Student: The target is the 35 kDa subunit of splicing factor U2AF: MAEYLASIFGTEKDKVNCSFYFKIGACRHGDRCSRLHNKPTFSQTIALLNIYRNPQNSSQSADGLRCAVSDVEMQEHYDEFFEEVFTEMEDKYGEVEEMNVCDNLGDHLVGNVYVKFRREEDAEKAMIDLNNRWFNGQPIHAELSPVTDFREACCRQYEMGECTRGGFCNFMHLKPISRELRRELYGRRLHAHVHTHTHRKREREREREIHY

The starting design is a 94-residue minibinder: MIVYSKEELKEKLKKINELEELLKNEKEILEKLPAMELIYLLVEKFGLSPNRFMGSIEVDENGEIVDEDKAKKKIIKKAEKLVKKYKKYIEENQ

The two are predicted to dock like this:
Amino acid sequence: MAEYLASIFGTEKDKVNCSFYFKIGACRHGDRCSRLHNKPTFSQTIALLNIYRNPQNSSQSADGLRCAVSDVEMQEHYDEFFEEVFTEMEDKYGEVEEMNVCDNLGDHLVGNVYVKFRREEDAEKAMIDLNNRWFNGQPIHAELSPVTDFREACCRQYEMGECTRGGFCNFMHLKPISRELRRELYGRRLHAHVHTHTHRKREREREREIHY
Amino acid sequence: MIVYSKEELKEKLKKINELEELLKNEKEILEKLPAMELIYLLVEKFGLSPNRFMGSIEVDENGEIVDEDKAKKKIIKKAEKLVKKYKKYIEENQ
Repeated sequence: MAEYLASIFGTEKDKVNCSFYFKIGACRHGDRCSRLHNKPTFSQTIALLNIYRNPQNSSQSADGLRCAVSDVEMQEHYDEFFEEVFTEMEDKYGEVEEMNVCDNLGDHLVGNVYVKFRREEDAEKAMIDLNNRWFNGQPIHAELSPVTDFREACCRQYEMGECTRGGFCNFMHLKPISRELRRELYGRRLHAHVHTHTHRKREREREREIHY
Repeated sequence: MIVYSKEELKEKLKKINELEELLKNEKEILEKLPAMELIYLLVEKFGLSPNRFMGSIEVDENGEIVDEDKAKKKIIKKAEKLVKKYKKYIEENQ
């Protein structure tokens, strides 16, 4: 019994699990961490690694004088990114319960997008399929994430604009979408009506042809 | 765009160019379509995701669209924003 349990849990060789990886799905030490990063076999959540590129970092460097041009333009750019990814996930893989984008600068979280599907099966299918896909000329790197409760993974101080650890915080800095977009993506009655009608048309089109 | 290949990307960008021409030249005709038919056209002809337009429609308790003109304006505005986004991408990769 003891040997069987030890072989399953991997407790031999004096290794311990990384609590940050277990709780947050990411660790500031990355692959150099001396503790175990046990990737989940099953999860509702996938991580798309470093897929979001914050234009503020690029634009400010290029223009110098445009850093204050428009918070509205930055929000619109982010909202369009979020909507593009969100709608593709639902269109191809299944209902998305929650999606979050990290605004962190540390390598462990920078540009990561987390998609929590209603069903674990959809997350697994999405991960496998997305690793064969591309976004803006870059291959997508997707993996299962142990994170299912973002309230425990996120930085509460960042939400209030008070995080003193900055972009290298160990906890997720979740970038909000506009209220209008949130209502559009997570609205229930309107979503169901349009979805049913247009999905039947798309299914007939797919049966006759392969792509679009 | 999330795609399977560079060939798929080219096909989608071609459809975006066609949508741009339609929005420039036939906007008045588009504004005359019922909101659901406008969505169907955008989805079927241009391969856009129906999920992009679900938030543009408000329905009442019977499933009827509350304000057709408001819905159509939102749908067209989203299509125009999509074209603007990918037109910039096309220009940067030409």

How does it sit?

Tutor: All structures here are models, so every effect on binding is a prediction rather than a measurement. The binder's first four residues lie along the target's R133–N136 loop. Binder R52, K78 and K85 form salt bridges with an acidic target helix, at E83 and E84. Binder M54, I57 and V59 rest against the target's L190–H195 stretch.

Student: The first round is M54->D. This helix 3 methionine packs against target H191, V194 and H195. What's the predicted binding verdict?

Tutor: Unfavorable: weaker predicted binding, with no reliable pose. A short, charged aspartate probably cannot replace methionine's flexible, nonpolar contact. The starting design remains the current lead.

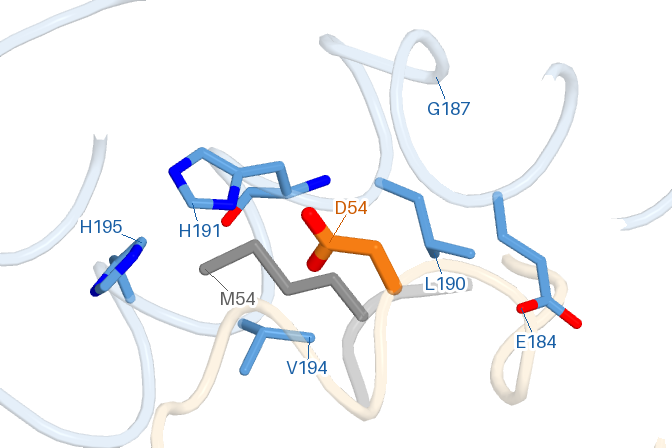
M54->D near target H191, V194 and H195, with the old side chain gray, the new one orange and target residues blue. The close-ups each come from a single predicted structure, whose polar contacts are dashed; a bond that most other predictions lack is treated as absent in the text.

Student: Next come P50->G and M54->Q. Binder P50, also in helix 3, only grazes target D91, V194 and T198. What is their expected impact?

Tutor: Predicted binding strength decreases, and the model cannot place the binder confidently. Glycine may loosen the helix, and glutamine is another polar replacement for methionine, but their effects cannot be separated. Neither is kept.

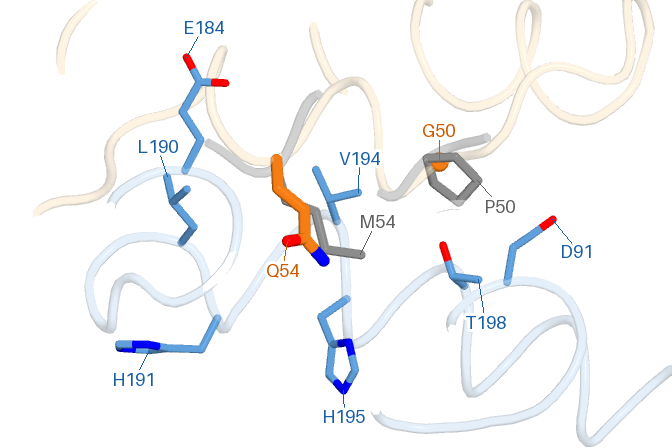
P50->G and M54->Q near target D91, H191, V194 and H195.

Student: Binder K85, in helix 4, has a salt bridge to target E84. True or false: K85->W weakens predicted binding.

Tutor: False, it is predicted to become a stronger binder. Tryptophan lies against target H77, E80 and F81 and hydrogen-bonds to E84, though binder Y86 loses its own bond to E84. The broad ring likely offers more packing than lysine while retaining a hydrogen-bond donor. This becomes the current lead.

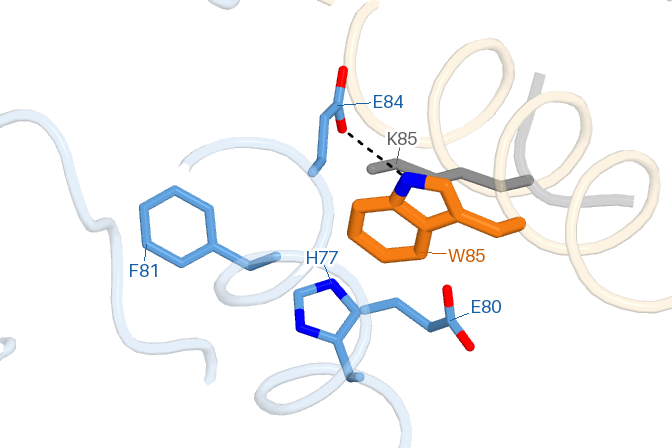
K85->W with target H77, E80, F81 and E84.

Student: Now R52->K with K81->H. Binder R52, in helix 3, touches target E83, E84 and T87, with a salt bridge to E83. Binder K81, in helix 4, pairs with target E80. Do they hurt or help in the model?

Tutor: Neither; predicted binding is about the same. K52 bridges to E84 instead, and H81 hydrogen-bonds to E80. Binder M1 and W85 lose hydrogen bonds to E84, while some packing appears elsewhere. The trades plausibly cancel, and the current lead stays.

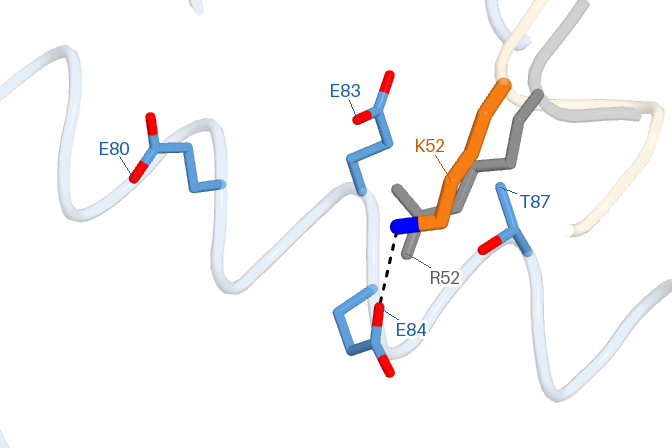
R52->K with target E80, E83, E84 and T87.

Student: Take that same arginine, bridged to target E83. Does R52->E leave predicted binding better or worse than the current lead's?

Tutor: Far worse, and no dependable pose emerges. The edit removes the salt bridge and brings a negative charge toward target E80, E83 and E84, so repulsion is the likely cause. It is dropped.

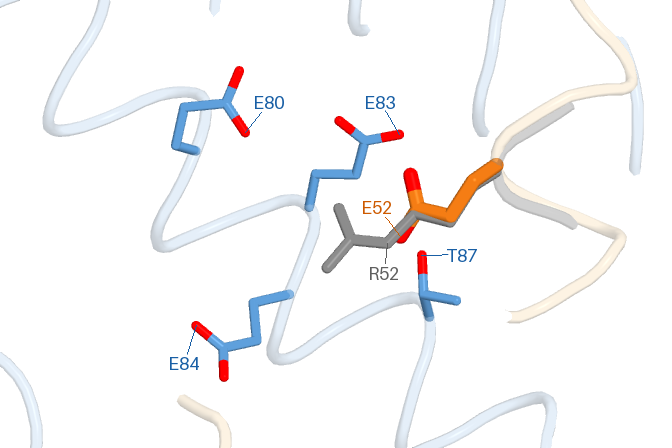
R52->E overlaid on the earlier design's pose, with target E80, E83, E84 and T87.

Student: What's the modelled verdict on R52->Y, replacing the same contacts with target E83, E84 and T87?

Tutor: Favorable: much stronger predicted binding. Tyrosine hydrogen-bonds to target E80 and packs against E80, E83 and T87. The binder shifts, bringing its P50 and N51 onto target D91 and its M1 into a hydrogen bond with target N136, while binder K81 loses its bridge to E80. Positive charge is evidently unnecessary at 52: a neutral ring seems to cover this surface well while its hydroxyl engages an acid. This is now the current lead.

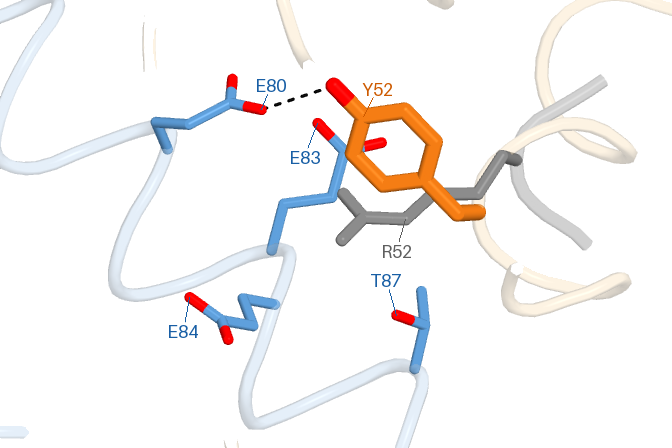
R52->Y with target E80, E83, E84 and T87.

Student: The next round pairs S5->P with N51->R. Binder S5 is a loop residue with no lasting target contact. Binder N51, in helix 3, touches target T87 and hydrogen-bonds to D91 through both backbone and side chain. Identify the predicted impact.

Tutor: Computed binding strength falls sharply, leaving no trustworthy pose. Arginine may be too long for asparagine's close fit, or proline may distort the binder's N-terminal segment. Either could be responsible, and both are discarded.

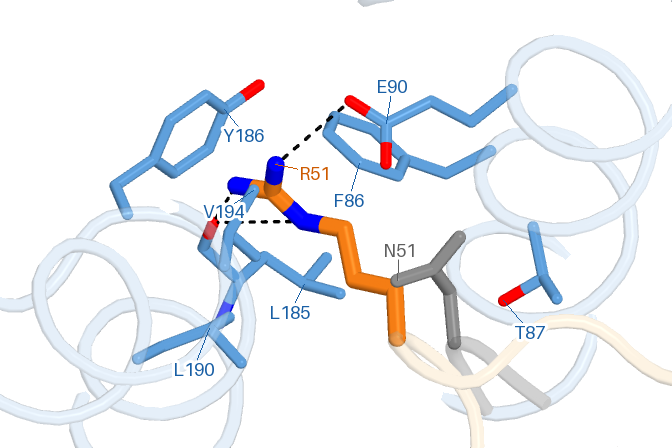
N51->R with target F86, T87, E90 and L190.

Student: Binder N93, late in helix 4, has no steady partner on the target. True or false: N93->Y makes a weaker binder in the model.

Tutor: True, predicted binding weakens. Yet tyrosine packs against target N136 and G137, and binder Y89 gains hydrogen bonds to N136. These contacts don't explain the decline, so extra contact alone is a poor guide. The current lead is unchanged.

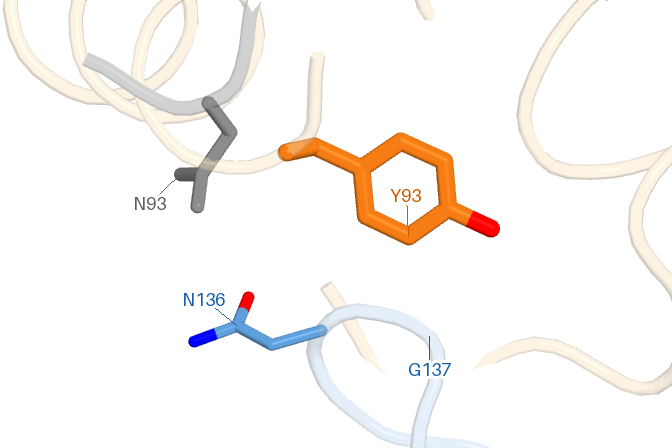
N93->Y with target N136 and G137.

Student: Binder V3, in the N-terminal loop, makes a backbone-to-backbone hydrogen bond with target W134. Say whether V3->Y hurts or helps predicted binding.

Tutor: It hurts badly in the prediction, and the binder finds no convincing placement. Tyrosine has the same backbone groups, but its side chain may disturb the local shape that aligns them with W134. Valine stays.

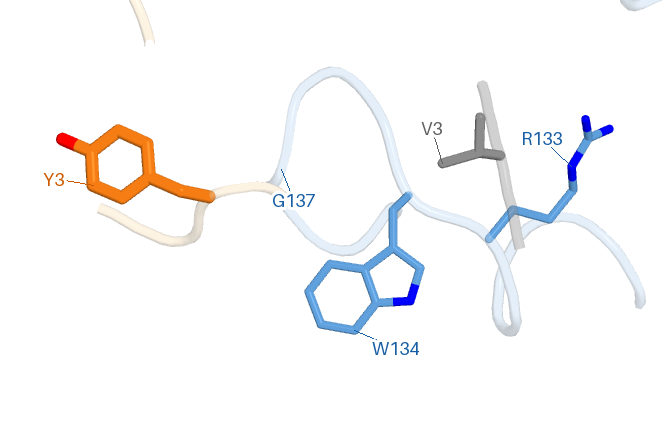
V3->Y overlaid on the earlier design's pose, with target R133, W134 and G137.

Student: What about V3->M with Y52->I? The valine pairs with target W134, and the tyrosine covers target E80, E83 and T87. Better or worse, as modelled?

Tutor: Much worse predicted binding, without a credible pose. Isoleucine cannot supply tyrosine's hydrogen bond to E80, but position 3 changes too, so this round cannot assign blame. Neither edit carries forward.

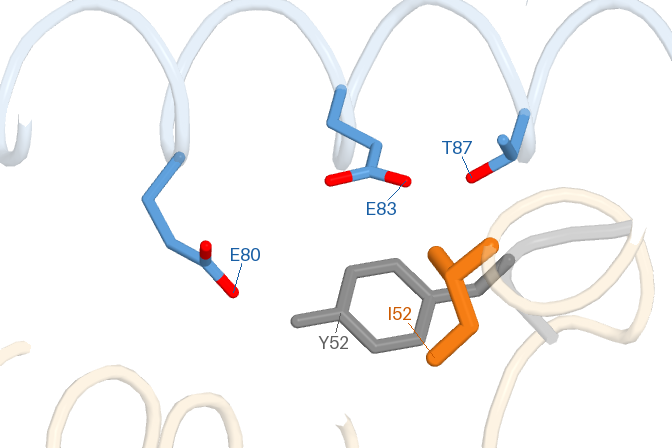
Y52->I overlaid on the earlier design's pose, with target E80, E83 and T87.

Student: Then what's the predicted verdict on V3->M alone, at that backbone link to target W134?

Tutor: Unfavorable: far weaker predicted binding, again with an uncertain pose. This edit suffices for a large loss, so the previous round says little about isoleucine at 52. Valine's compact, branched shape may help hold the backbone extended, so it is retained.

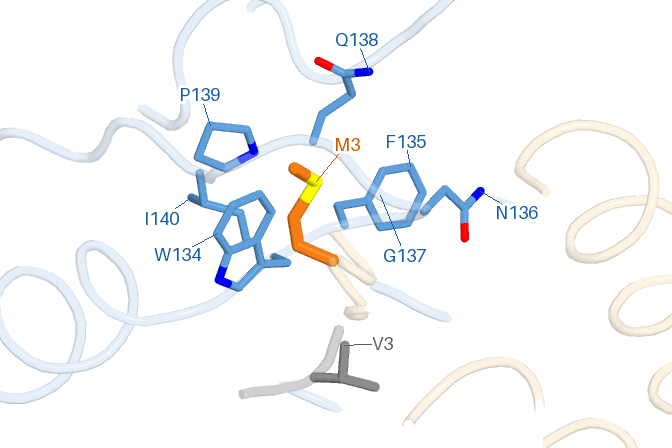
V3->M overlaid on the earlier design's pose, with target W134, F135, N136 and I140.

Student: Now V3->I with Y52->E, again at the link to target W134 and the hydrogen bond to target E80. What is the computed impact?

Tutor: Predicted binding strength drops steeply, and no pose is well supported. Glutamate at 52 already fared poorly alone, probably through repulsion, and could account for this. Whether position 3 accepts isoleucine remains open. The current lead holds.

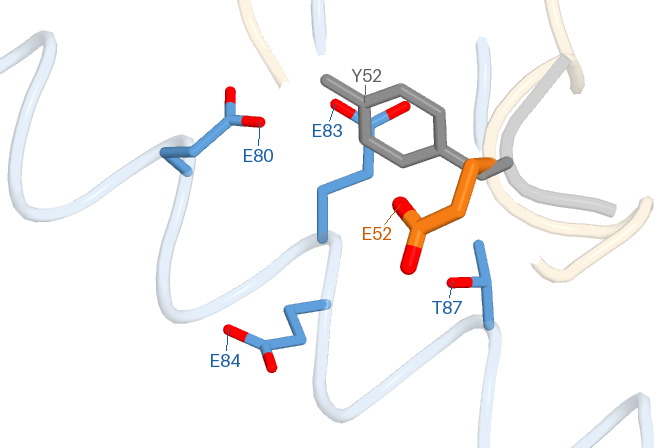
Y52->E overlaid on the earlier design's pose, with target E80, E83, E84 and T87.

Student: Binder L9, in helix 1, makes no consistent target contact. True or false: L9->I weakens predicted binding.

Tutor: True, it is predicted to become much weaker. Isoleucine has no consistent contact either, but the pose moves and binder N51 loses its backbone hydrogen bond to target D91. Branching next to the backbone may upset the helix or its packing, though the contacts leave the cause unclear. Leucine stays.

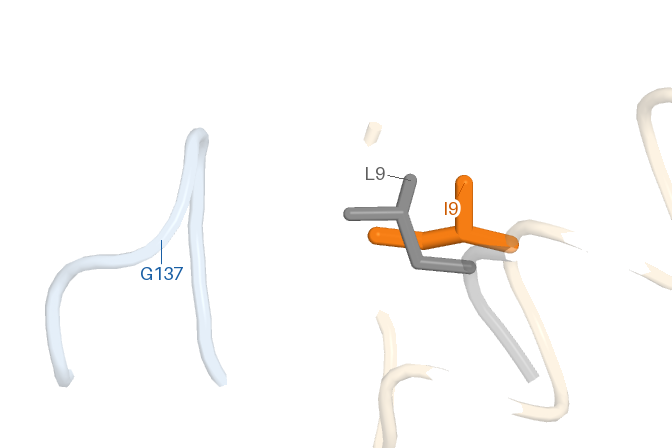
L9->I near target G137.

Student: Next are G63->Y and K81->R. Binder G63, in a loop, just brushes target L190, and binder K81 now only skims target E80. Are they expected to hurt or help?

Tutor: They help predicted binding. Y63 packs against target R188 and L190, and the backbone of binder D60 gains a hydrogen bond to R188. R81 has no steady target contact. A ring adding surface where glycine had no side chain is a plausible reason, but neither edit is tested alone. Both enter the current lead.

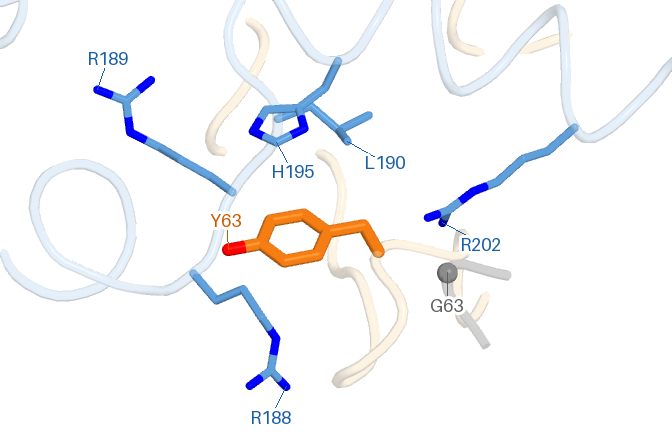
G63->Y with target R188, R189 and L190.

Student: Binder E64, in the same loop, has no stable target contact. Does E64->R leave predicted binding better or worse?

Tutor: Neither; it looks about equal in the model. Binder Y63 picks up packing with target R189, but R64 finds no stable partner, which probably explains why reversing the charge matters so little. The edit is not adopted.

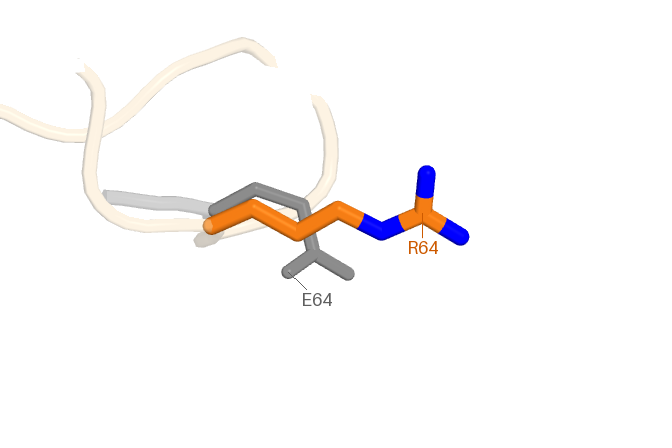
E64->R, with the old binder overlaid on the new pose and no target residue near enough to draw.

Student: Which design comes out best overall?

Tutor: The one carrying K85->W, R52->Y, G63->Y and K81->R. Its predicted binding is far better than the starting design's, and its modelled interface is confident.

The final sequence is: MIVYSKEELKEKLKKINELEELLKNEKEILEKLPAMELIYLLVEKFGLSPNYFMGSIEVDENYEIVDEDKAKKKIIKKAERLVKWYKKYIEENQ

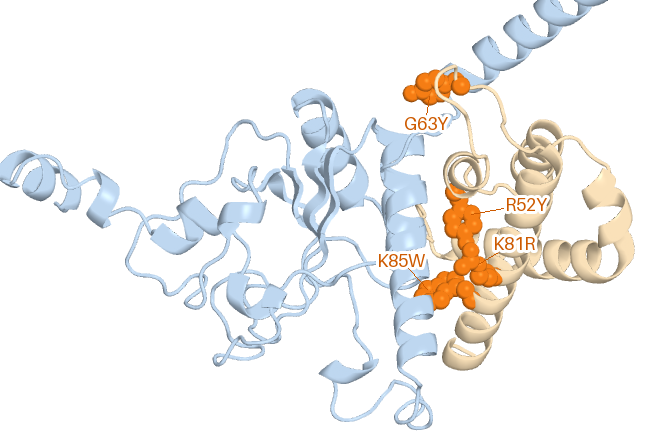
The final complex, with the target pale blue, the binder pale orange and the side chains changed from the start as orange spheres.

Student: So what does this target want from a binder?

Tutor: The predictions favor aromatic side chains along its acidic helix: tyrosine at binder 52, hydrogen-bonding to target E80, and tryptophan at 85, against target H77 and E80. Binder K78 retains salt bridges to target E83 and E184, and the small, polar N51 hydrogen-bonds to target D91.

On one flank, they favor preserving the binder's N-terminal segment along target R133–N136, with valine at 3 and leucine at 9. On the other, they favor nonpolar packing around target L190 from binder M54, I57 and V59, probably aided by Y63.

They argue against acids at binder 52 or 54, tyrosine or methionine at 3, isoleucine at 9 and tyrosine at 93, and against pairing S5->P with N51->R or P50->G with M54->Q.